# An Antibody Fv Against an ArsR-Family Transcriptional Regulator from Coprothermobacter

Target, an ArsR-family transcriptional regulator from Coprothermobacter: MSDYSNEQLLKDEMLVCNLADFFDIFGDTSRIKILLALHDKSLPVSSIAELTGLSASAVSHHLSLLRGRRVVKVERKGKYRVYELDDDHVSSVLKMAISHIQEVK

Starting antibody Fv, heavy chain (HC) and light chain (LC), each numbered sequentially: VH: QVQLVQSGAEVKKPGASVKVSCKASGYTFTYHIMHWVRQAPGQGLEWMGTIEPYFGYPNYAQKFQGRVSMTRDTSTSTVYMELSSLRYEDTAVYYCAREMEPPPDNPDLATDFVLAYWGQGTLVTVSS VL: QSVLTQPASVSGSPGQSITISCTGTSSDVGDFSSVSWYQQHPGKAPKLMIYEVDERASGVSSRFSGSKSGNTASLTISGLQAEDEADYYCFSDLDNYVYVFGGGTKLTVL

Predicted complex (target, then binder):
Amino acid sequence: MSDYSNEQLLKDEMLVCNLADFFDIFGDTSRIKILLALHDKSLPVSSIAELTGLSASAVSHHLSLLRGRRVVKVERKGKYRVYELDDDHVSSVLKMAISHIQEVK
Amino acid sequence: QVQLVQSGAEVKKPGASVKVSCKASGYTFTYHIMHWVRQAPGQGLEWMGTIEPYFGYPNYAQKFQGRVSMTRDTSTSTVYMELSSLRYEDTAVYYCAREMEPPPDNPDLATDFVLAYWGQGTLVTVSS
Amino acid sequence: QSVLTQPASVSGSPGQSITISCTGTSSDVGDFSSVSWYQQHPGKAPKLMIYEVDERASGVSSRFSGSKSGNTASLTISGLQAEDEADYYCFSDLDNYVYVFGGGTKLTVL
Repeated sequence: MSDYSNEQLLKDEMLVCNLADFFDIFGDTSRIKILLALHDKSLPVSSIAELTGLSASAVSHHLSLLRGRRVVKVERKGKYRVYELDDDHVSSVLKMAISHIQEVK
Repeated sequence: QVQLVQSGAEVKKPGASVKVSCKASGYTFTYHIMHWVRQAPGQGLEWMGTIEPYFGYPNYAQKFQGRVSMTRDTSTSTVYMELSSLRYEDTAVYYCAREMEPPPDNPDLATDFVLAYWGQGTLVTVSS
Repeated sequence: QSVLTQPASVSGSPGQSITISCTGTSSDVGDFSSVSWYQQHPGKAPKLMIYEVDERASGVSSRFSGSKSGNTASLTISGLQAEDEADYYCFSDLDNYVYVFGGGTKLTVL
């Protein structure tokens, strides 16, 4: 169990930078659409493109950077890859943000 | 027309560090993950890790964790691999390699792990 | 040792067919469905030949083909030619973020 104090967190410059970079993931409308499409789902590029209204090329580009950042993971079905959110933390961040936005409205 | 041009050969002493560069051209630099692979003399290929160039986020093979740093500079379309605490067994040719983009007519085909484009290699020699 | 096992060497005569195997342990490789194959001539960078088990890379001769059965992927070269003499590597992932090459196979054309 972590008991990190706020002072210890502030001194951990690598953690703070990584945390900022993590939130940058959510600062793009196209990436948010992709992450929402993958909420509780495993989908191929073509299905994500259909759901989001993005081109397959744009979806593939965003999935490449999300995979490289460990935000999404790939599951194989034969030759084809389906994508899903890497863990529950990404879903939890999205749920909390949506809940917050809906309360204000 | 994708080109990956690497920095020149290096000679280093044990305990030093080396930083190899790989300059990309012919495509949108931030769209494709770059891999680093090495090959010791007379040995096979060894995967070292990746750098995701948009965020600059690396993933390292466990063997190199703690000694390797992979970074990029988007303004020059260049990725870097730095290996510290060099040992004699780190003598190798170091390659950068870019992932294949999915075919336009089959975007669901898994090409994220396919190394379609390779740099010319950089020989790093570790000797006294 | 690599978790992907290749024979150290294979040989064949011009015009013959040869097959190079790449075998993973069932515990270390997922479904083994994303294997790619690389050719390397001495002093040169590797060249992608086959990806996703059986898809040929652009510009690669139809003499090269790939297949898979269970935990074994195979690269087959038909109509063997002198320029096919090289080292051949299989490549696959261990998980979403970690990848491995096979140990390599030296092909000699007699």

None of these antibodies was made or tested; the structures and the binding effects are computed predictions.

## 1. HC D108N

With HC D108N, predicted binding came out about equal to the starting design's. D108, in CDR-H3, hydrogen-bonded through its side chain to target S46 and to the backbones of V45 and S46, and it touched P44 and Y80. N108 kept all of those hydrogen bonds and gave up only the contact with P44 and some of that with S46. Asparagine is nearly the same size and just as polar, so the negative charge probably matters little here. The starting design remained the running best.

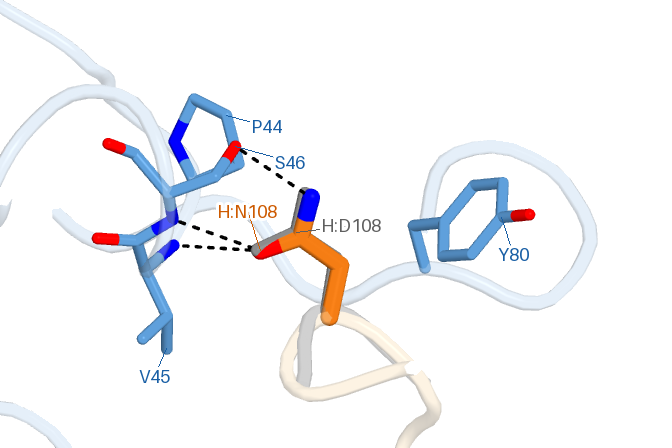
HC D108N beside target residues P44, V45, S46 and Y80, with the old side chain in gray, the new one in orange and the target in blue. Here and below, any dashes link polar atoms that lie close in one sampled model; the text counts only contacts that most of the models share.

## 2. HC F55H

HC F55H was predicted to strengthen binding to the target. F55, in CDR-H2, rested against target D24, I25 and L65. H55 instead sat against D21 and R69 and hydrogen-bonded to D24. A likely reason is that a polar ring, able to carry positive charge, suits the acidic D21 and D24 better than a purely hydrophobic one. The substitution was kept, making this design the running best.

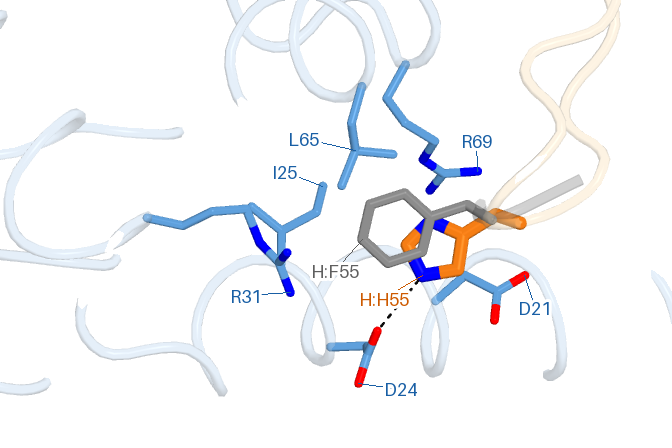
HC F55H beside target residues D21, D24, I25, L65 and R69.

## 3. HC Y57D + HC D112Y + LC S34M

When HC Y57D, HC D112Y and LC S34M were applied together, contact with the target was expected to weaken greatly relative to the running best. In CDR-H2, Y57 had lain on target R69; D57 found no lasting partner. In CDR-H3, D112 had formed salt bridges with R67 and R81 and a hydrogen bond to Y83; Y112 only touched R81. In CDR-L1, M34 kept S34's contact with R76 and reached K79. The antibody also shifted on the target, and H55 lost its hydrogen bond to D24. Losing an acid between two arginines is a plausible cost, but the three effects cannot be separated. The running best stood.

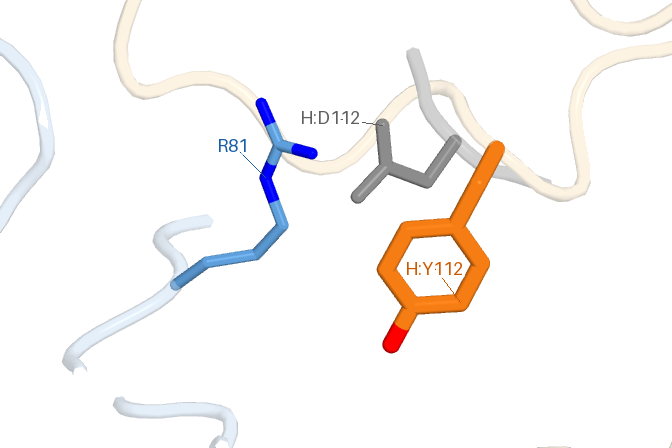
HC D112Y near target residue R81, with the old binder laid onto the new pose.

## 4. LC D93E

The LC D93E variant was predicted to bind the target far worse than the running best. D93, in CDR-L3, formed a salt bridge with target R76. E93, one carbon longer, kept that bridge and added others with R67 and R81. Those contacts do not explain the loss. Elsewhere, HC N59 lost its hydrogen bond to the backbone of G68, and LC N96 lost its contact with K73, so the longer acid may have disturbed its surroundings. D93 was retained.

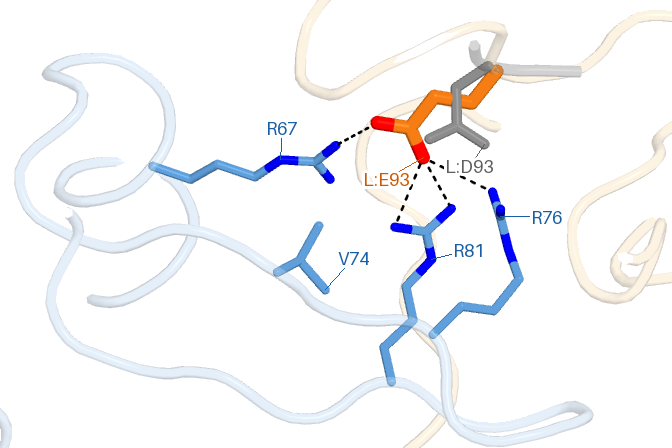
LC D93E among target residues R67, R76 and R81.

## 5. HC P102T

With HC P102T, binding came out stronger than for the running best, by prediction. P102, in CDR-H3, made only slight contact with target S60. T102 sat firmly against S60 and hydrogen-bonded to both S60 and R81. The gain probably reflects a small hydroxyl side chain meeting polar neighbours that proline's side chain could not hydrogen-bond. T102 was carried forward in the new running best.

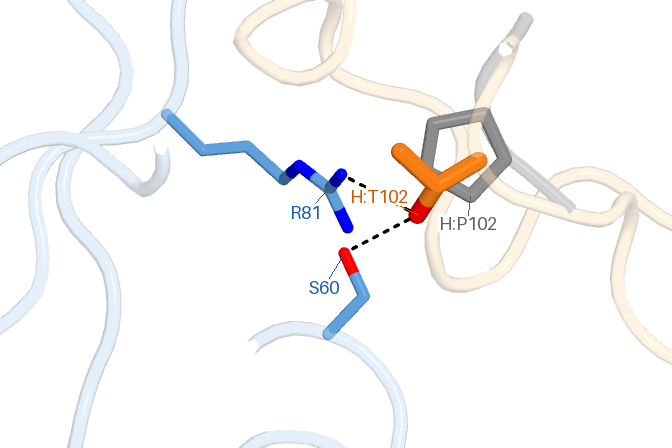
HC P102T beside target residues S60 and R81.

## 6. HC Y57F

HC Y57F was predicted to leave binding to the target essentially unchanged. Y57, in CDR-H2, lay against target R69, and F57 did the same. The two side chains differ only by a hydroxyl, which made no hydrogen bond to the target here, so the aromatic ring is probably what counts. The running best kept its tyrosine.

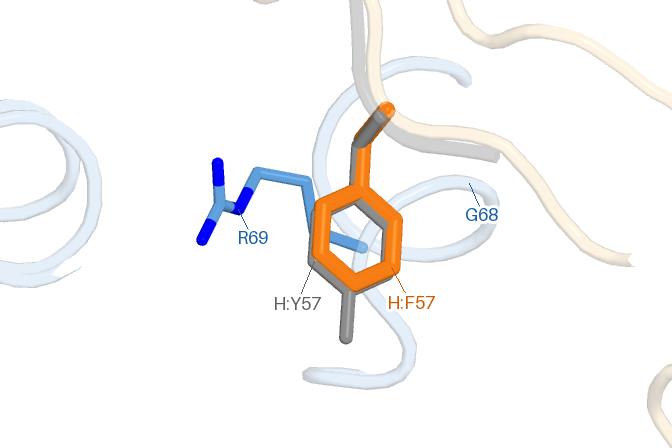
HC Y57F beside target residues G68 and R69.

## 7. HC H55Y + LC S33D + LC Y97E

When HC H55Y, LC S33D and LC Y97E were applied, contact with the target was expected to weaken greatly. Y55 kept the hydrogen bond to target D24 but lost contact with D21 and R69. In CDR-L1, D33 gained contact with G78 and K79. In CDR-L3, Y97 had hydrogen-bonded to D86 and to the backbone of V72 while resting on R70; E97 exchanged all this for a salt bridge with R67. Placing an acid where tyrosine had bonded to acidic D86 may have hurt, though the combination hides each share. The running best was unchanged.

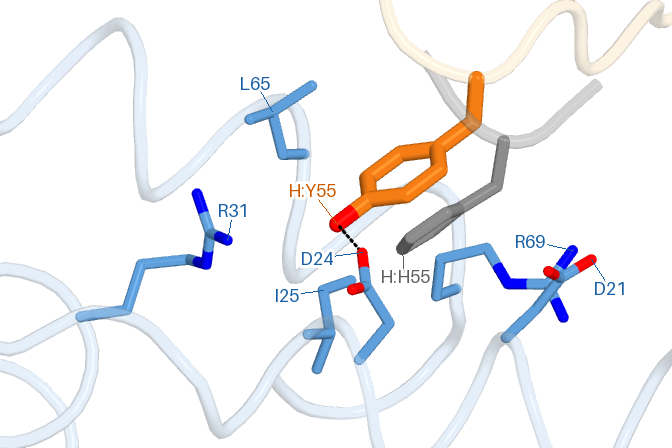
HC H55Y beside target residues D21, D24, L65 and R69.

## 8. HC H55Y + HC A116D + LC Y97E

The variant carrying HC H55Y, HC A116D and LC Y97E was predicted to bind the target far worse than the running best. Y55 kept to target L65 and R69 but lost its hydrogen bond to D24. E97 held no lasting contact at all, and residue 116, in CDR-H3, had none before or after. HC N59 also lost its hydrogen bonds to R70 and the backbone of G68. The loss of polar contacts fits the result without assigning it to any one substitution. None was carried forward.

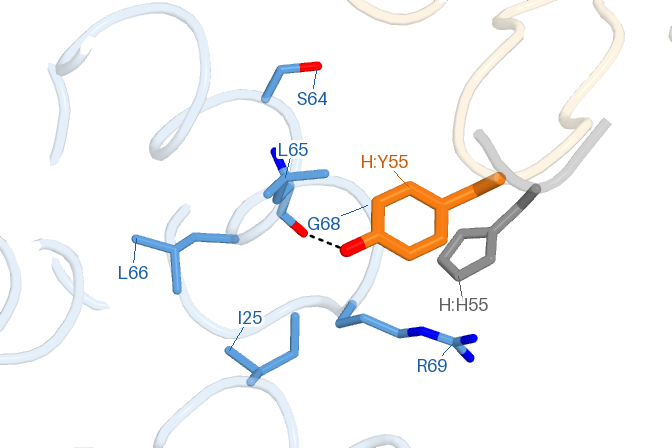
HC H55Y near target residues L65, G68 and R69, with the old binder laid onto the new pose.

## 9. HC D108N + HC A110L + LC D31N

With HC D108N, HC A110L and LC D31N together, binding was predicted to come out stronger than for the running best. N108 again kept the hydrogen bonds to target S46 and to the backbones of V45 and S46. In CDR-H3, L110 stayed against R76 and R81, as A110 had, but lost a backbone pairing with K79. Residue 31, in CDR-L1, touched nothing on the target in either form. Nearby, HC T111 gained a hydrogen bond to R81. Leucine's larger surface may cover the arginine side chains better, although this design alone cannot prove it. All three substitutions entered the running best.

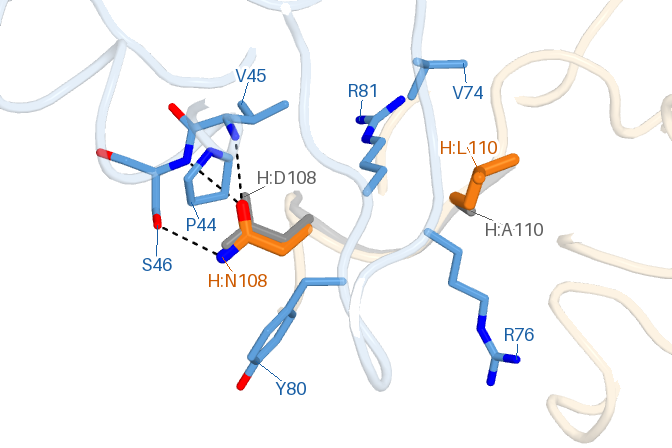
HC D108N and HC A110L beside target residues V45, S46, R76, Y80 and R81.

## 10. HC H55R

HC H55R was predicted to weaken binding to the target greatly. H55 had touched target D21, D24, L65 and R69, with hydrogen bonds to D24 and R69. R55 formed a salt bridge with D24 but lost D21 and L65, and its positive charge lay close to that of R69. This repulsion probably outweighed the new bridge. H55 stayed in the running best.

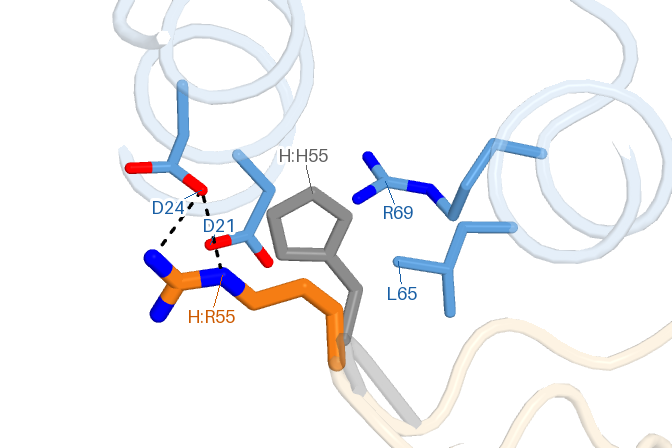
HC H55R beside target residues D21, D24, L65 and R69.

## 11. LC Y97T

When LC Y97T was applied, contact with the target was expected to weaken relative to the running best. Y97 rested on target R67 and R70 and hydrogen-bonded to D86 and to the backbones of R70 and V72. T97 kept only the contact with R70. Threonine is probably too small to replace the tyrosine. Y97 was retained.

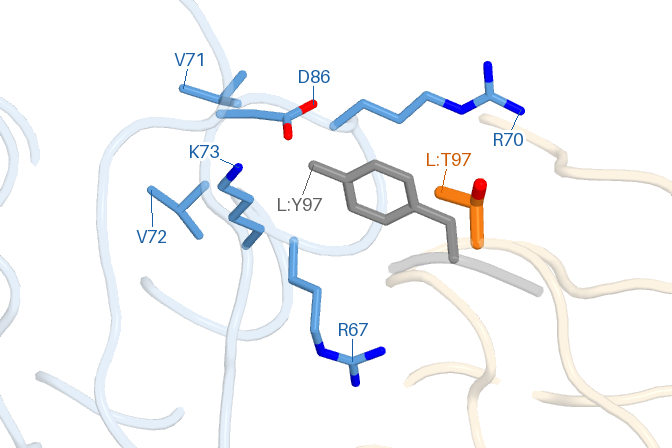
LC Y97T beside target residues R67, R70, V72 and D86.

## 12. HC L110A

The HC L110A variant was predicted to bind the target worse than the running best. L110 had covered target R76 and R81; A110 touched only R81. HC D112 also lost its salt bridge with R67. Since this change alone reversed one of the three substitutions from design 9, it suggests that leucine's extra bulk is useful. L110 stayed.

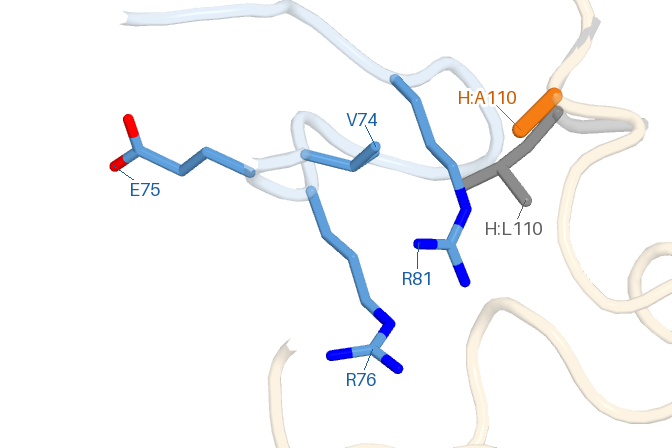
HC L110A beside target residues R76 and R81.

## 13. HC H55Y + HC N108D + HC L110A

With HC H55Y, HC N108D and HC L110A, binding was predicted to come out far weaker than for the running best. Y55 kept its hydrogen bond to target D24 but lost the one to R69. D108 preserved the hydrogen bonds to S46 and the V45 and S46 backbones, while A110 gave up R76. Several hydrogen bonds to R81 from elsewhere in CDR-H3 disappeared as well. The smaller residue 110 probably contributed, as in design 12, but the rest cannot be apportioned. The running best held.

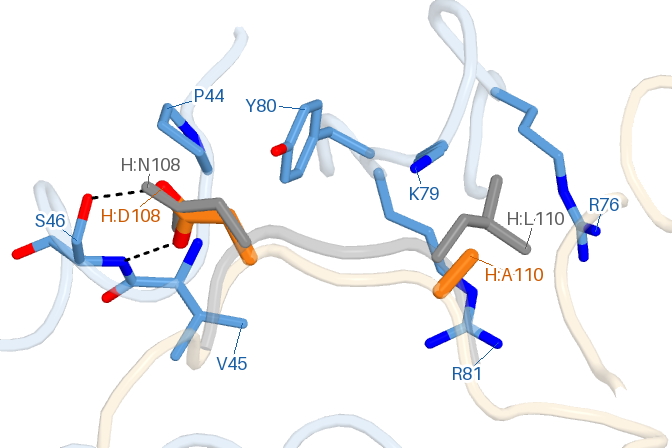
HC N108D and HC L110A beside target residues P44, S46, R76, Y80 and R81.

## 14. HC D112I

HC D112I was predicted to weaken binding to the target greatly. D112 formed salt bridges with target R67 and R81 and a hydrogen bond to Y83. I112 still touched R67 and V74 but lost all of these polar links. An uncharged, hydrophobic side chain cannot balance two arginines, which probably explains the result. D112 was kept.

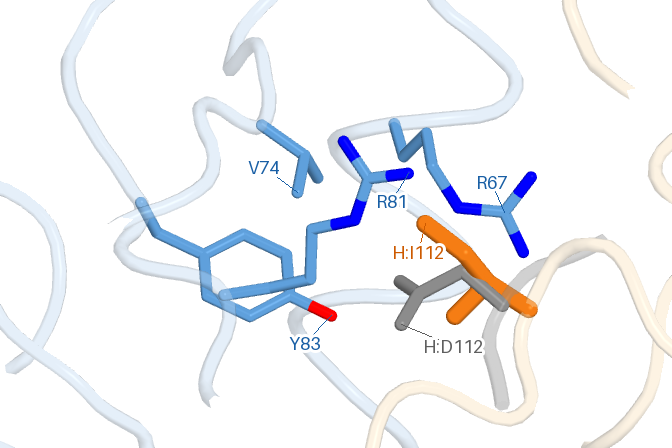
HC D112I beside target residues R67, V74, R81 and Y83.

## 15. HC N59G

When HC N59G was applied, contact with the target was expected to weaken greatly relative to the running best. N59, in CDR-H2, hydrogen-bonded through its side chain to target R70 and to the backbone of G68. Glycine has no side chain to make either bond, and G59 had no lasting contact. That loss is the likeliest reason. N59 remained.

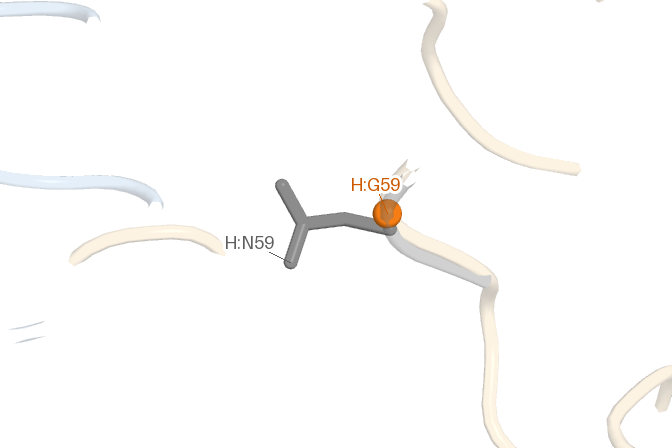
HC N59G, with the old binder laid onto the new pose.

## 16. HC Y54L

The HC Y54L variant was predicted to bind the target worse than the running best. Y54, in CDR-H2, lay against target L65; L54 only grazed H61. The antibody shifted, and HC Y31 lost H61 while H55 lost D21, although HC Y57 gained a hydrogen bond to D24. Leucine probably lacks the reach and flat ring that anchored tyrosine. Y54 was retained.

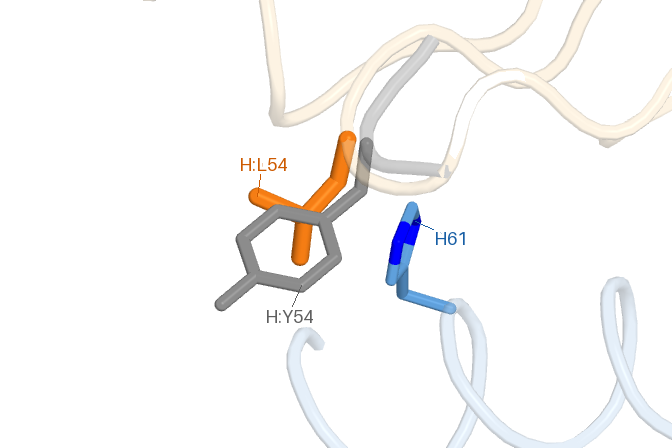
HC Y54L near target residue H61, with the old binder laid onto the new pose.

## The best design and what this target wants

The overall best was the design from 9, carrying HC F55H, HC P102T, HC D108N, HC A110L and LC D31N. It was predicted to bind far better than the starting antibody.

Final antibody Fv: VH: QVQLVQSGAEVKKPGASVKVSCKASGYTFTYHIMHWVRQAPGQGLEWMGTIEPYHGYPNYAQKFQGRVSMTRDTSTSTVYMELSSLRYEDTAVYYCAREMETPPDNPNLLTDFVLAYWGQGTLVTVSS VL: QSVLTQPASVSGSPGQSITISCTGTSSDVGNFSSVSWYQQHPGKAPKLMIYEVDERASGVSSRFSGSKSGNTASLTISGLQAEDEADYYCFSDLDNYVYVFGGGTKLTVL

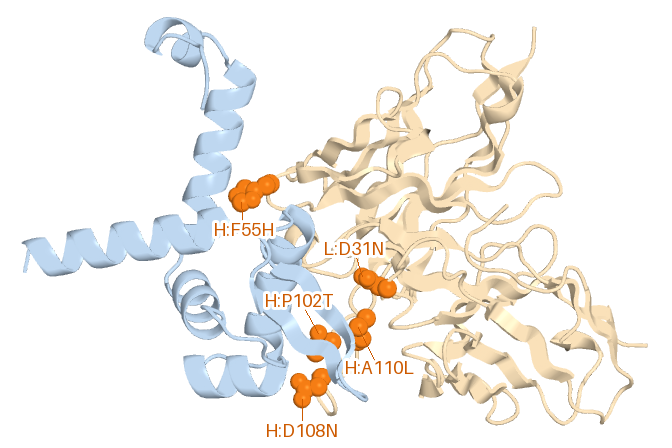
The whole final complex, with the target in pale blue, the binder in pale orange and the side chains that differ from the start as orange spheres.

This target offers a surface rich in arginine and lysine, with a small acidic patch at D21 and D24. Against the arginines, the predictions favor an acid at HC 112, where isoleucine fared far worse, and aspartate rather than the longer glutamate at LC 93. Leucine at HC 110 was favored over alanine as cover for R76 and R81.

Near the acidic patch, they favor histidine at HC 55 over phenylalanine and arginine; tyrosine there was tried only in combinations, so its own effect is unknown. HC 54 wants tyrosine, and HC 57 accepts tyrosine or phenylalanine alike.

Polar side chains carry much of the rest: asparagine at HC 59, threonine at HC 102, and either aspartate or asparagine at HC 108. LC 97 wants tyrosine, since threonine was predicted to be worse and glutamate appeared only in designs that fared far worse.

The predictions advise against adding positive charge beside R69, removing the acid between R67 and R81, or trimming side chains that hydrogen-bond to the target. They also warn that an added salt bridge does not guarantee a gain, as LC D93E and HC H55R both showed.